# Minibinder variants against CheD

The target is the probable chemoreceptor glutamine deamidase CheD from bacteria.

Target sequence: MKQTHVLGLSEWAVSNSPGEIICFGLGSCVGVFLYDKFKRIGAGAHIMTPSDKCGGFNIITAMISEMLLLGSQPLTIRARLVGGANIFSMESYCIGKRNVDSVKKDLKKMRILIESEDLGGNESRTARLNISTGELIVSTPQQKFHNHINN

Starting binder sequence: IERQLKRLIEDKKVRDAYFEKYIGGYVKGDPEKYREVFLSFAEDLLPVVESGASSQEVARFLREKARSINGDVEVIFIIANIFLDLYLLYN

Backbone model:
Amino acid sequence: MKQTHVLGLSEWAVSNSPGEIICFGLGSCVGVFLYDKFKRIGAGAHIMTPSDKCGGFNIITAMISEMLLLGSQPLTIRARLVGGANIFSMESYCIGKRNVDSVKKDLKKMRILIESEDLGGNESRTARLNISTGELIVSTPQQKFHNHINN
Amino acid sequence: IERQLKRLIEDKKVRDAYFEKYIGGYVKGDPEKYREVFLSFAEDLLPVVESGASSQEVARFLREKARSINGDVEVIFIIANIFLDLYLLYN
Repeated sequence: MKQTHVLGLSEWAVSNSPGEIICFGLGSCVGVFLYDKFKRIGAGAHIMTPSDKCGGFNIITAMISEMLLLGSQPLTIRARLVGGANIFSMESYCIGKRNVDSVKKDLKKMRILIESEDLGGNESRTARLNISTGELIVSTPQQKFHNHINN
Repeated sequence: IERQLKRLIEDKKVRDAYFEKYIGGYVKGDPEKYREVFLSFAEDLLPVVESGASSQEVARFLREKARSINGDVEVIFIIANIFLDLYLLYN
């Protein structure tokens, strides 16, 4: 049976079962999607704040650890990043950029390669990861789909 | 943030303009329902902000409210995320 994981603010999930992991309406938040194409293990997180402001719990570390418990390896995990926008188009509003920088720093520490980015700009994004295929589809209100397939 | 939330609550023209700009492109049907949902987020978030809630408490509130609403999950979560960004803009 297919499962859908809709990730709210600060939520994350890891799954090796058929289905989707979805972040709706990413503004300043960053959707972090991890995929192991050899094991077909997917993960996603809806990051709203930099990790150094989260009191010691690190979502990215937790996701990677759970993927490893399911049989993945750091060398075969690839990251794809979506969001970090400035939806109100205010020059002083930088939380999206701070979230992106924090996520990239955490992934680099864990030695996870980032294979694609759909970041910044002024539009909300919805991102859907298909766990079985590794396909990541990103959409906006004005353009319904950006295909970020990397299997 | 309190002033912007009060403006959205009290001024239908401002509220409808915000809705159309940031949410309307996702709405597939029944736009009046989602205008009401948008208003209810502003109404319910205002006392949370006035109580001095942290950004984590605001995010938890928005997530829980979004999950309590029946309807188009995408539109409802987009509304919740708009209010998070509005809160973060002023903090």

All structures and binding effects here are computed predictions, not measurements.

## Y22W and D85V

The first candidate changes binder Tyr22 in helix 2, which rests against target Phe88, and Asp85 in helix 5, which hydrogen-bonds to target Ser28 and Tyr93 and touches Ile87 and Phe88. With Y22W and D85V in place, predicted binding falls sharply.

The model cannot place this binder reliably. Valine cannot make aspartate's side-chain hydrogen bonds, a plausible cause, but the bulkier tryptophan may contribute. The starting design remains the parent, the best design so far and the base for the next candidate.

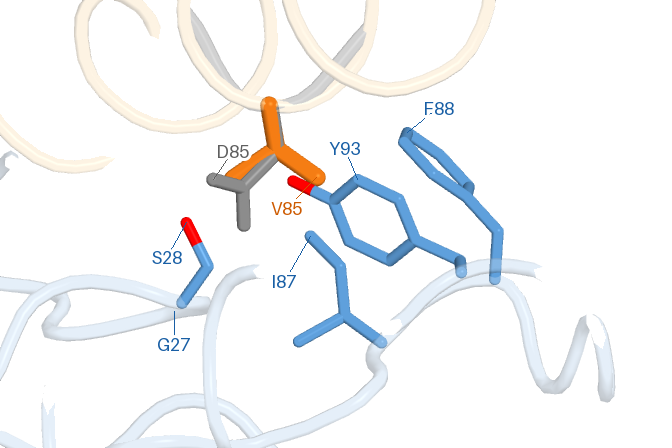
D85V, overlaid on the parent's pose near target Ser28, Phe88 and Tyr93, with the old side chain gray, the new one orange and target residues blue. Each close-up shows one of several predicted models, with close polar atoms joined by dashes; the description keeps to bonds found in a majority of the models.

## R67N

Binder Arg67, in helix 4, forms a salt bridge with target Glu11 and a hydrogen bond to the Val6 backbone. If the binder undergoes R67N, the complex is predicted to form less readily.

Asn67 makes no lasting contact with CheD. It lacks the positive charge that complements Glu11 and is probably too short to reach Val6.

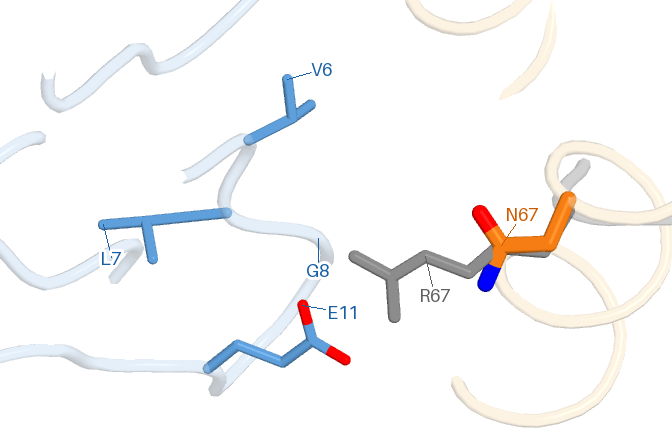
R67N beside target Val6 and Glu11.

## V73S

Binder Val73, in helix 5, lies against target Phe24. The V73S variant is set against the parent, and its computed binding is about the same.

Ser73 still touches the ring. Since a small polar residue serves as well, valine's hydrophobic surface seems to add little here. The mutation is not kept.

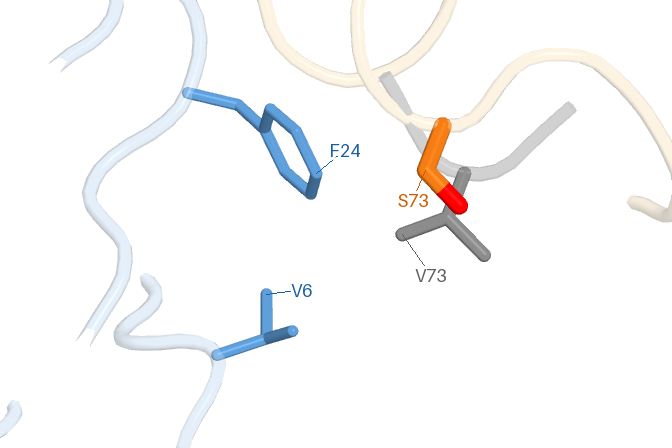
V73S near target Val6 and Phe24.

## L84P and D85S

In binder helix 5, Leu84 contacts target Leu9 and Met48, while Asp85 bonds to target Ser28 and Tyr93. Given L84P and D85S, the binder is expected to bind worse.

Pro84 retains leucine's partners, and Ser85 bonds to Ser28 but not Tyr93. Farther away, binder Tyr26 and Glu74 lose their bonds to target Ser124 and Thr126, although some new packing appears. Proline may distort the helix, and serine may be a poor substitute for a carboxylate; the effects cannot be separated.

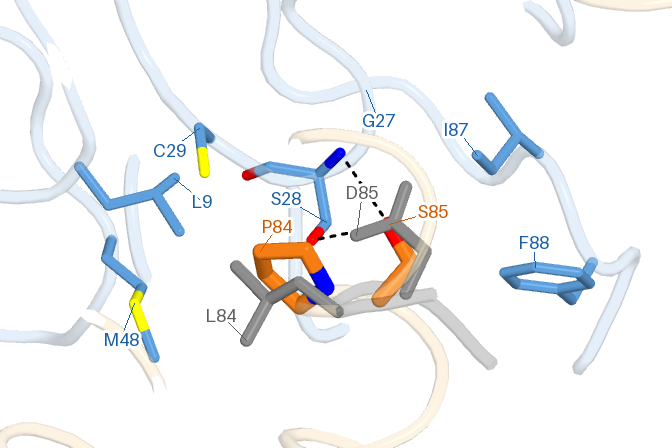
L84P and D85S among target Leu9, Ser28, Met48 and Phe88.

## V73A

This candidate trims binder Val73, the neighbor of target Phe24, to alanine. Provided V73A is present, the binder's modeled grip stays much as it was.

Ala73 only grazes Phe24, and binder Leu62 picks up a contact with target Leu9. Together with V73S, this suggests that position 73 contributes little. The parent keeps valine.

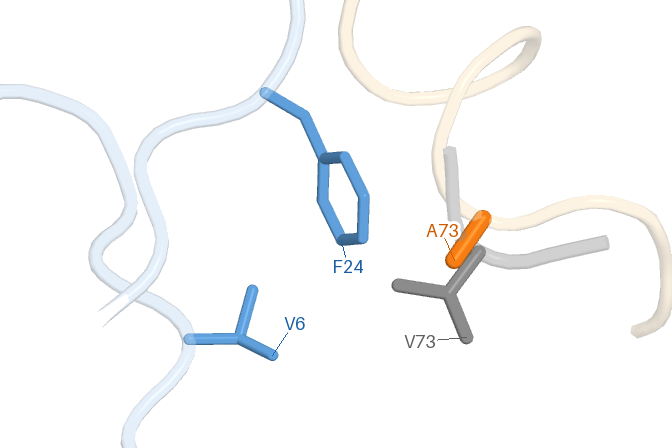
V73A next to target Val6 and Phe24.

## Y26Q and N81I

Binder Tyr26, in helix 2, bonds to the backbone of target Ser124 and leans on Pro141. Binder Asn81, in helix 5, bonds to the backbone of target Phe24 and Gly25. With Y26Q and N81I in place, predicted binding drops steeply.

No dependable bound arrangement emerges. Isoleucine could leave target backbone groups without hydrogen-bond partners, and glutamine lacks tyrosine's ring and reach. Either loss, or both, may be responsible.

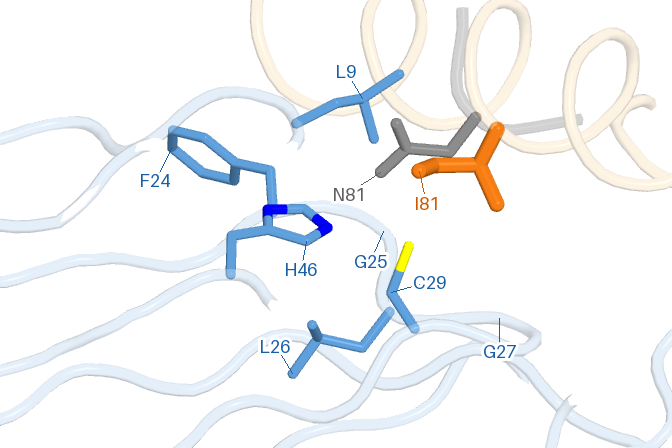
N81I with target Phe24, Gly25 and Leu26.

## D85E and L89E

Both mutations put glutamate in binder helix 5, where Asp85 bonds to target Ser28 and Tyr93, and Leu89 touches target Met90 and Tyr93. After D85E and L89E, the complex is predicted to form about as readily as before.

Glu85 preserves the bonds to Ser28 but not Tyr93, and Glu89 lies along target Phe88 and Met90. Keeping a carboxylate at Ser28 may be what makes the pair tolerable. Neither mutation is carried forward.

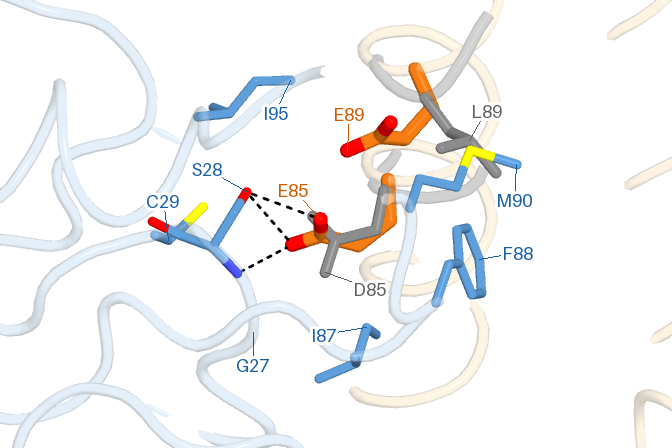
D85E and L89E near target Ser28, Phe88 and Met90.

## S55L and I82F

Binder Ser55, in helix 4, scarcely reaches target Met48, and Ile82, in helix 5, only brushes target Ile87 and Phe88. Compared with the parent, the variant carrying S55L and I82F shows superior predicted binding.

Leu55 now packs against Met48 and Phe82 against Phe88, while binder Leu62 meets target Leu9. Larger nonpolar side chains probably fill space left open beside these hydrophobic residues, though neither mutation can be credited alone. This candidate becomes the parent.

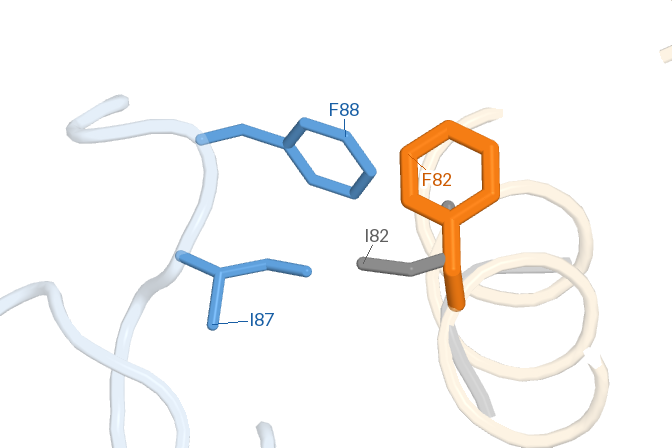
I82F beside target Ile87 and Phe88.

## I78V

In the new parent, Ile78 of helix 5 sits against target Phe24 and Gly25. If the binder is given I78V, it is expected to bind better.

Val78 makes only marginal contact with Gly25, and nothing is gained elsewhere, so the contacts do not explain the improvement. Relief of crowding near the target backbone is one possibility. I78V joins S55L and I82F in the parent.

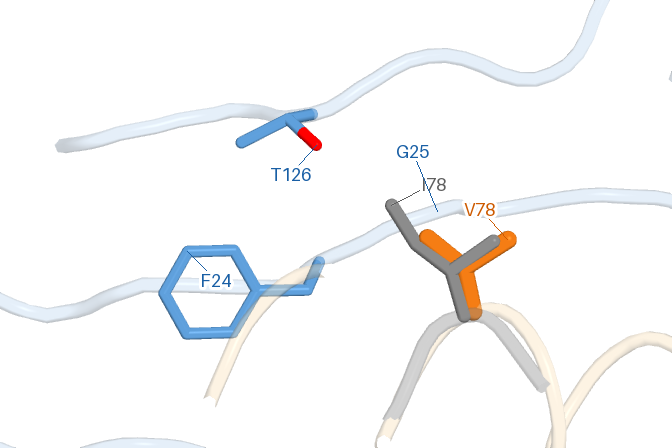
I78V near target Phe24, Gly25 and Thr126.

## Y26I

Binder Tyr26 now bonds to both the backbone and side chain of target Ser124, and rests on Pro141. With Y26I present, the binder's predicted hold loosens.

Ile26 still reaches Pro141 but has no hydroxyl to offer Ser124. Tyrosine's hydrogen bonding therefore appears to matter beyond its packing, and Tyr26 stays.

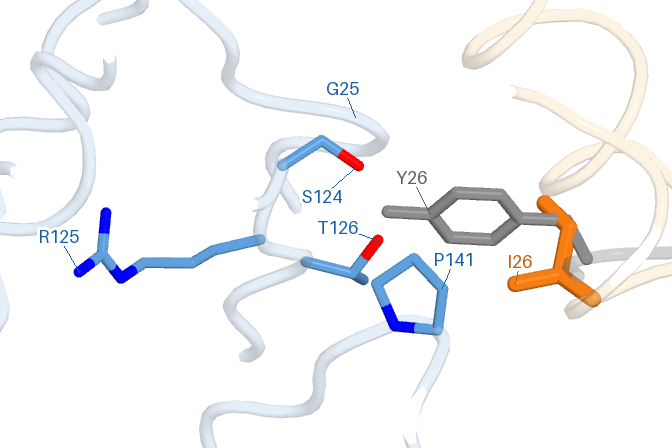
Y26I alongside target Ser124 and Pro141.

## E74D

Binder Glu74, in helix 5, lies against target Phe24 and bonds to Thr126. With E74D in place, computed binding falls by a wide margin.

Asp74 keeps both interactions. Elsewhere, binder Tyr26 trades its bond to the target Ser124 side chain for simple packing, and binder Phe77 loses target Gly8. The shorter acid might shift the binder as it reaches for Thr126, but these modest changes hardly explain so large a drop.

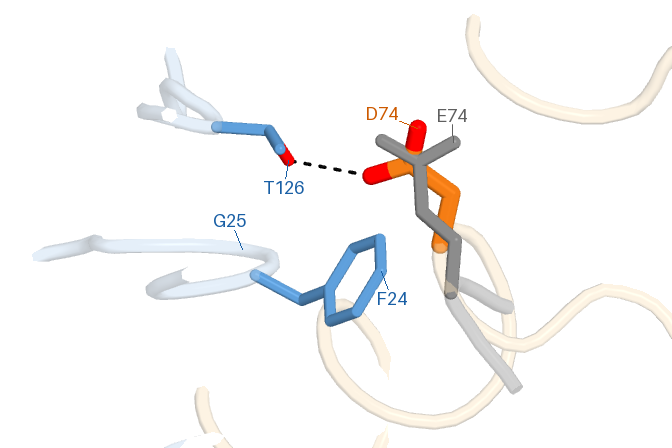
E74D with target Phe24, Gly25 and Thr126.

## L86I and L88Y

Late in binder helix 5, Leu86 touches target Phe88, and Leu88 touches target Tyr93 and Ile95. If the binder undergoes L86I and L88Y, the modeled complex forms about as readily as the parent's.

Both new residues keep those partners, and binder Tyr88 adds hydrogen bonds to target Thr49 and the Met48 backbone. These may merely repay the cost of taking polar groups out of water. The parent is unchanged.

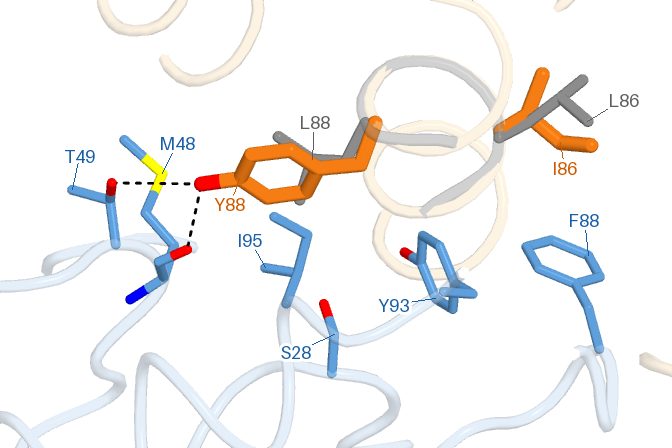
L86I and L88Y among target Met48, Thr49, Phe88 and Tyr93.

## E20V and E74L

Binder Glu20, in helix 2, has no persistent target contact, whereas Glu74 engages target Phe24 and Thr126. Set against the parent, the variant with E20V and E74L has inferior predicted binding.

Val20 stays out of contact, and Leu74 keeps Phe24 but cannot bond to Thr126. That loss may contribute, as may an indirect effect of E20V. Since E74D keeps the bond and also fares poorly, the bond alone cannot account for glutamate's advantage.

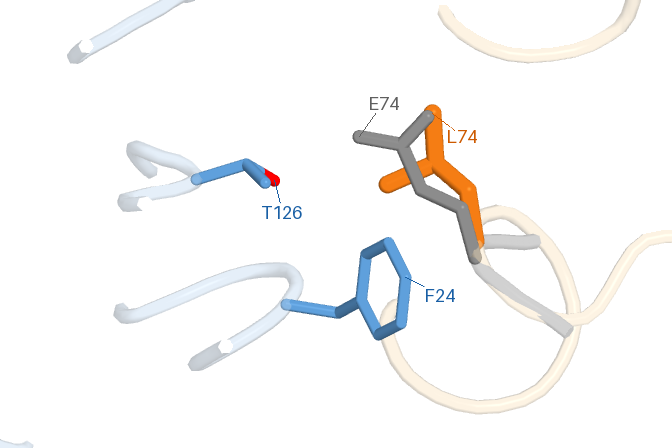
E74L beside target Phe24 and Thr126.

## L55F and F82Y

Binder Leu55 nestles against target Met48 and Thr49, and binder Phe82 against target Phe88. Given L55F and F82Y, the binder is predicted to bind less well.

Phe55 keeps Met48 but not Thr49, while Tyr82 still meets Phe88. Binder Ala59 loses target Met48 and binder Leu62 loses target Leu9, although binder Leu88 gains Met48. The ring at position 55 may push helix 4 outward, but a cost from the new hydroxyl at position 82 cannot be excluded.

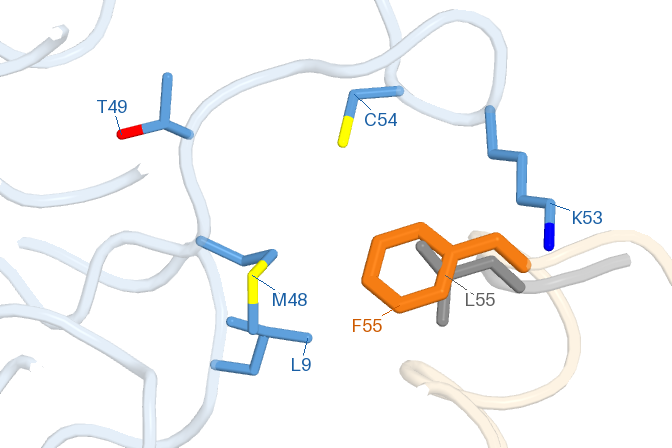
L55F near target Leu9, Met48 and Thr49.

## L89F

Binder Leu89 contacts target Phe88, Met90 and Tyr93. Provided L89F is present, the computed hold on the target remains about level.

Phe89 touches the same residues, and binder Val73 gains a contact with target Val6. This position near the chain end seems to have room for a ring without rewarding it, and leucine is retained.

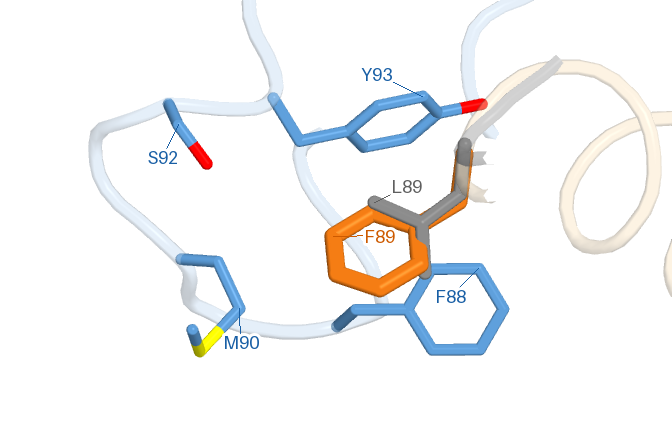
L89F among target Phe88, Met90 and Tyr93.

## F77W and D85L

In binder helix 5, Phe77 covers target Val6, Gly8 and Phe24, while Asp85 bonds to target Ser28 and Tyr93. With F77W and D85L in place, predicted binding falls far below the parent's.

Trp77 loses Val6. Leu85 touches target Ile87, Phe88 and Ile95 but makes none of aspartate's hydrogen bonds. As in the D85V candidate, a nonpolar residue at position 85 accompanies a large loss, which suggests that Ser28 needs a polar partner. Both candidates also introduce a tryptophan, however, so the cause is not isolated.

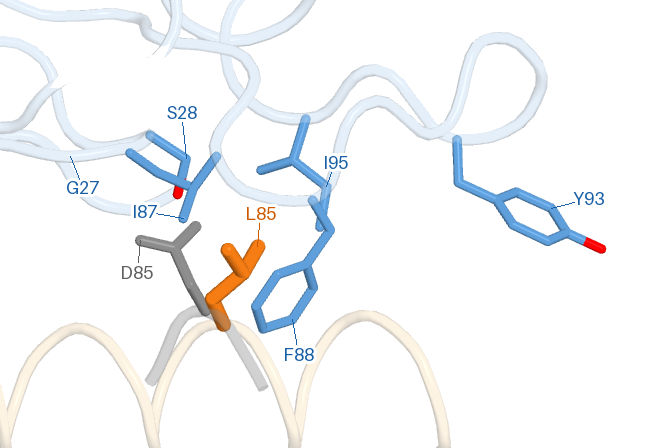
D85L near target Ser28, Ile87, Phe88 and Tyr93.

## R35K and V78I

Binder Arg35, in helix 3, makes no stable contact with CheD, and Val78 just skims target Gly25. After R35K and V78I, the complex is expected to form less readily.

Lys35 likewise finds no partner, and Ile78 only skims Gly25, while binder Tyr26 loses its bond to the target Ser124 side chain. The earlier gain from I78V alone points to its reversal as the likelier cause, though local contacts do not show why.

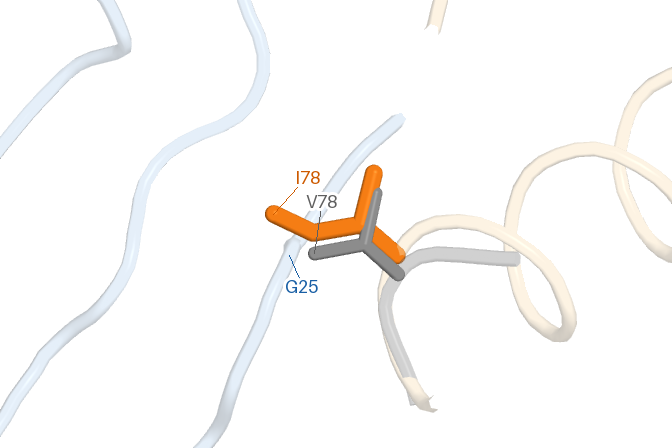
V78I beside target Gly25.

## V78E

This candidate replaces binder Val78, in faint contact with target Gly25, with a longer, charged residue. When the V78E variant is compared with the parent, its modeled binding is inferior.

Glu78 packs against Gly25 and bonds to its backbone and to target Ser124, while binder Asp85 loses its packing on target Ser28. Partly burying a charge may cost more than the new bonds return. A tight space would also fit valine's advantage over both glutamate and isoleucine.

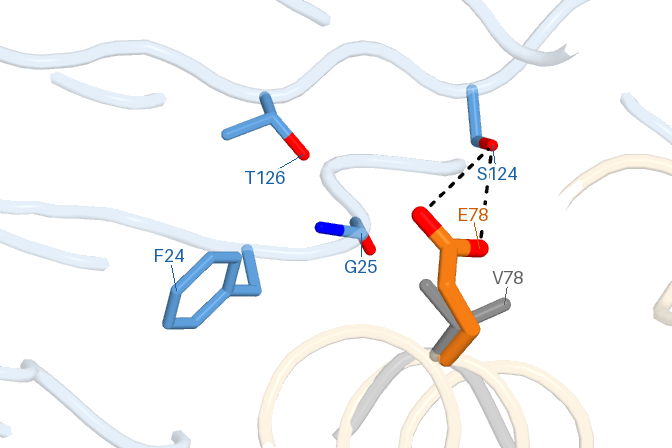
V78E with target Phe24, Gly25 and Ser124.

## The design with S55L, I78V and I82F

The best design overall carries S55L, I78V and I82F. Its predicted binding is far better than that of the start, and its interface is modeled with confidence.

Final binder sequence: IERQLKRLIEDKKVRDAYFEKYIGGYVKGDPEKYREVFLSFAEDLLPVVESGASLQEVARFLREKARSINGDVEVIFVIANFFLDLYLLYN

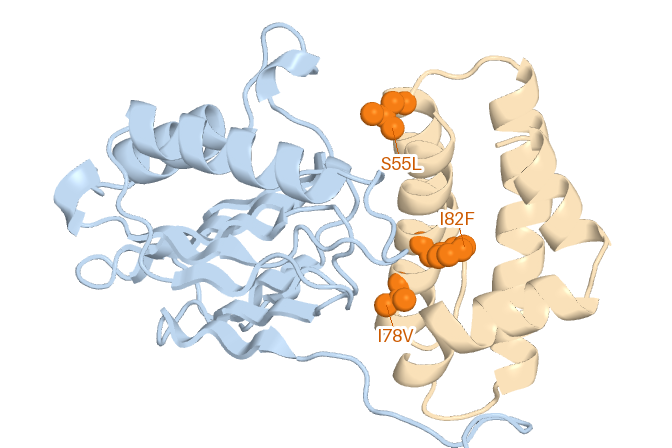
The final complex, with CheD pale blue, the binder pale orange and the S55L, I78V and I82F side chains as orange spheres.

## What CheD wants from a binder

The predictions favor polar side chains of suitable reach, set among closely fitted hydrophobic ones. Single mutations support binder Arg67 for target Glu11 and Val6, Tyr26 for target Ser124, and Glu74 for target Phe24 and Thr126. Paired mutations suggest, less firmly, keeping binder Asn81 against the backbone of target Phe24 and Gly25, and a carboxylate at position 85 against target Ser28.

For packing, the models favor binder Leu55 at target Met48 together with Phe82 at target Phe88, and a compact valine at position 78. Binder Phe77 and Leu84 supply further nonpolar contact, and Arg63 also pairs with target Glu11. Binder positions 73, 86, 88 and 89 tolerate the substitutions tried.

The predictions argue against shortening binder Arg67 or Glu74, replacing Tyr26 with an aliphatic residue, or enlarging Val78. With less certainty, they disfavor nonpolar residues at 81 and 85, proline at 84, and added aromatic bulk at 22, 55, 77 and 82. Extra hydrogen bonds alone do not ensure better predicted binding.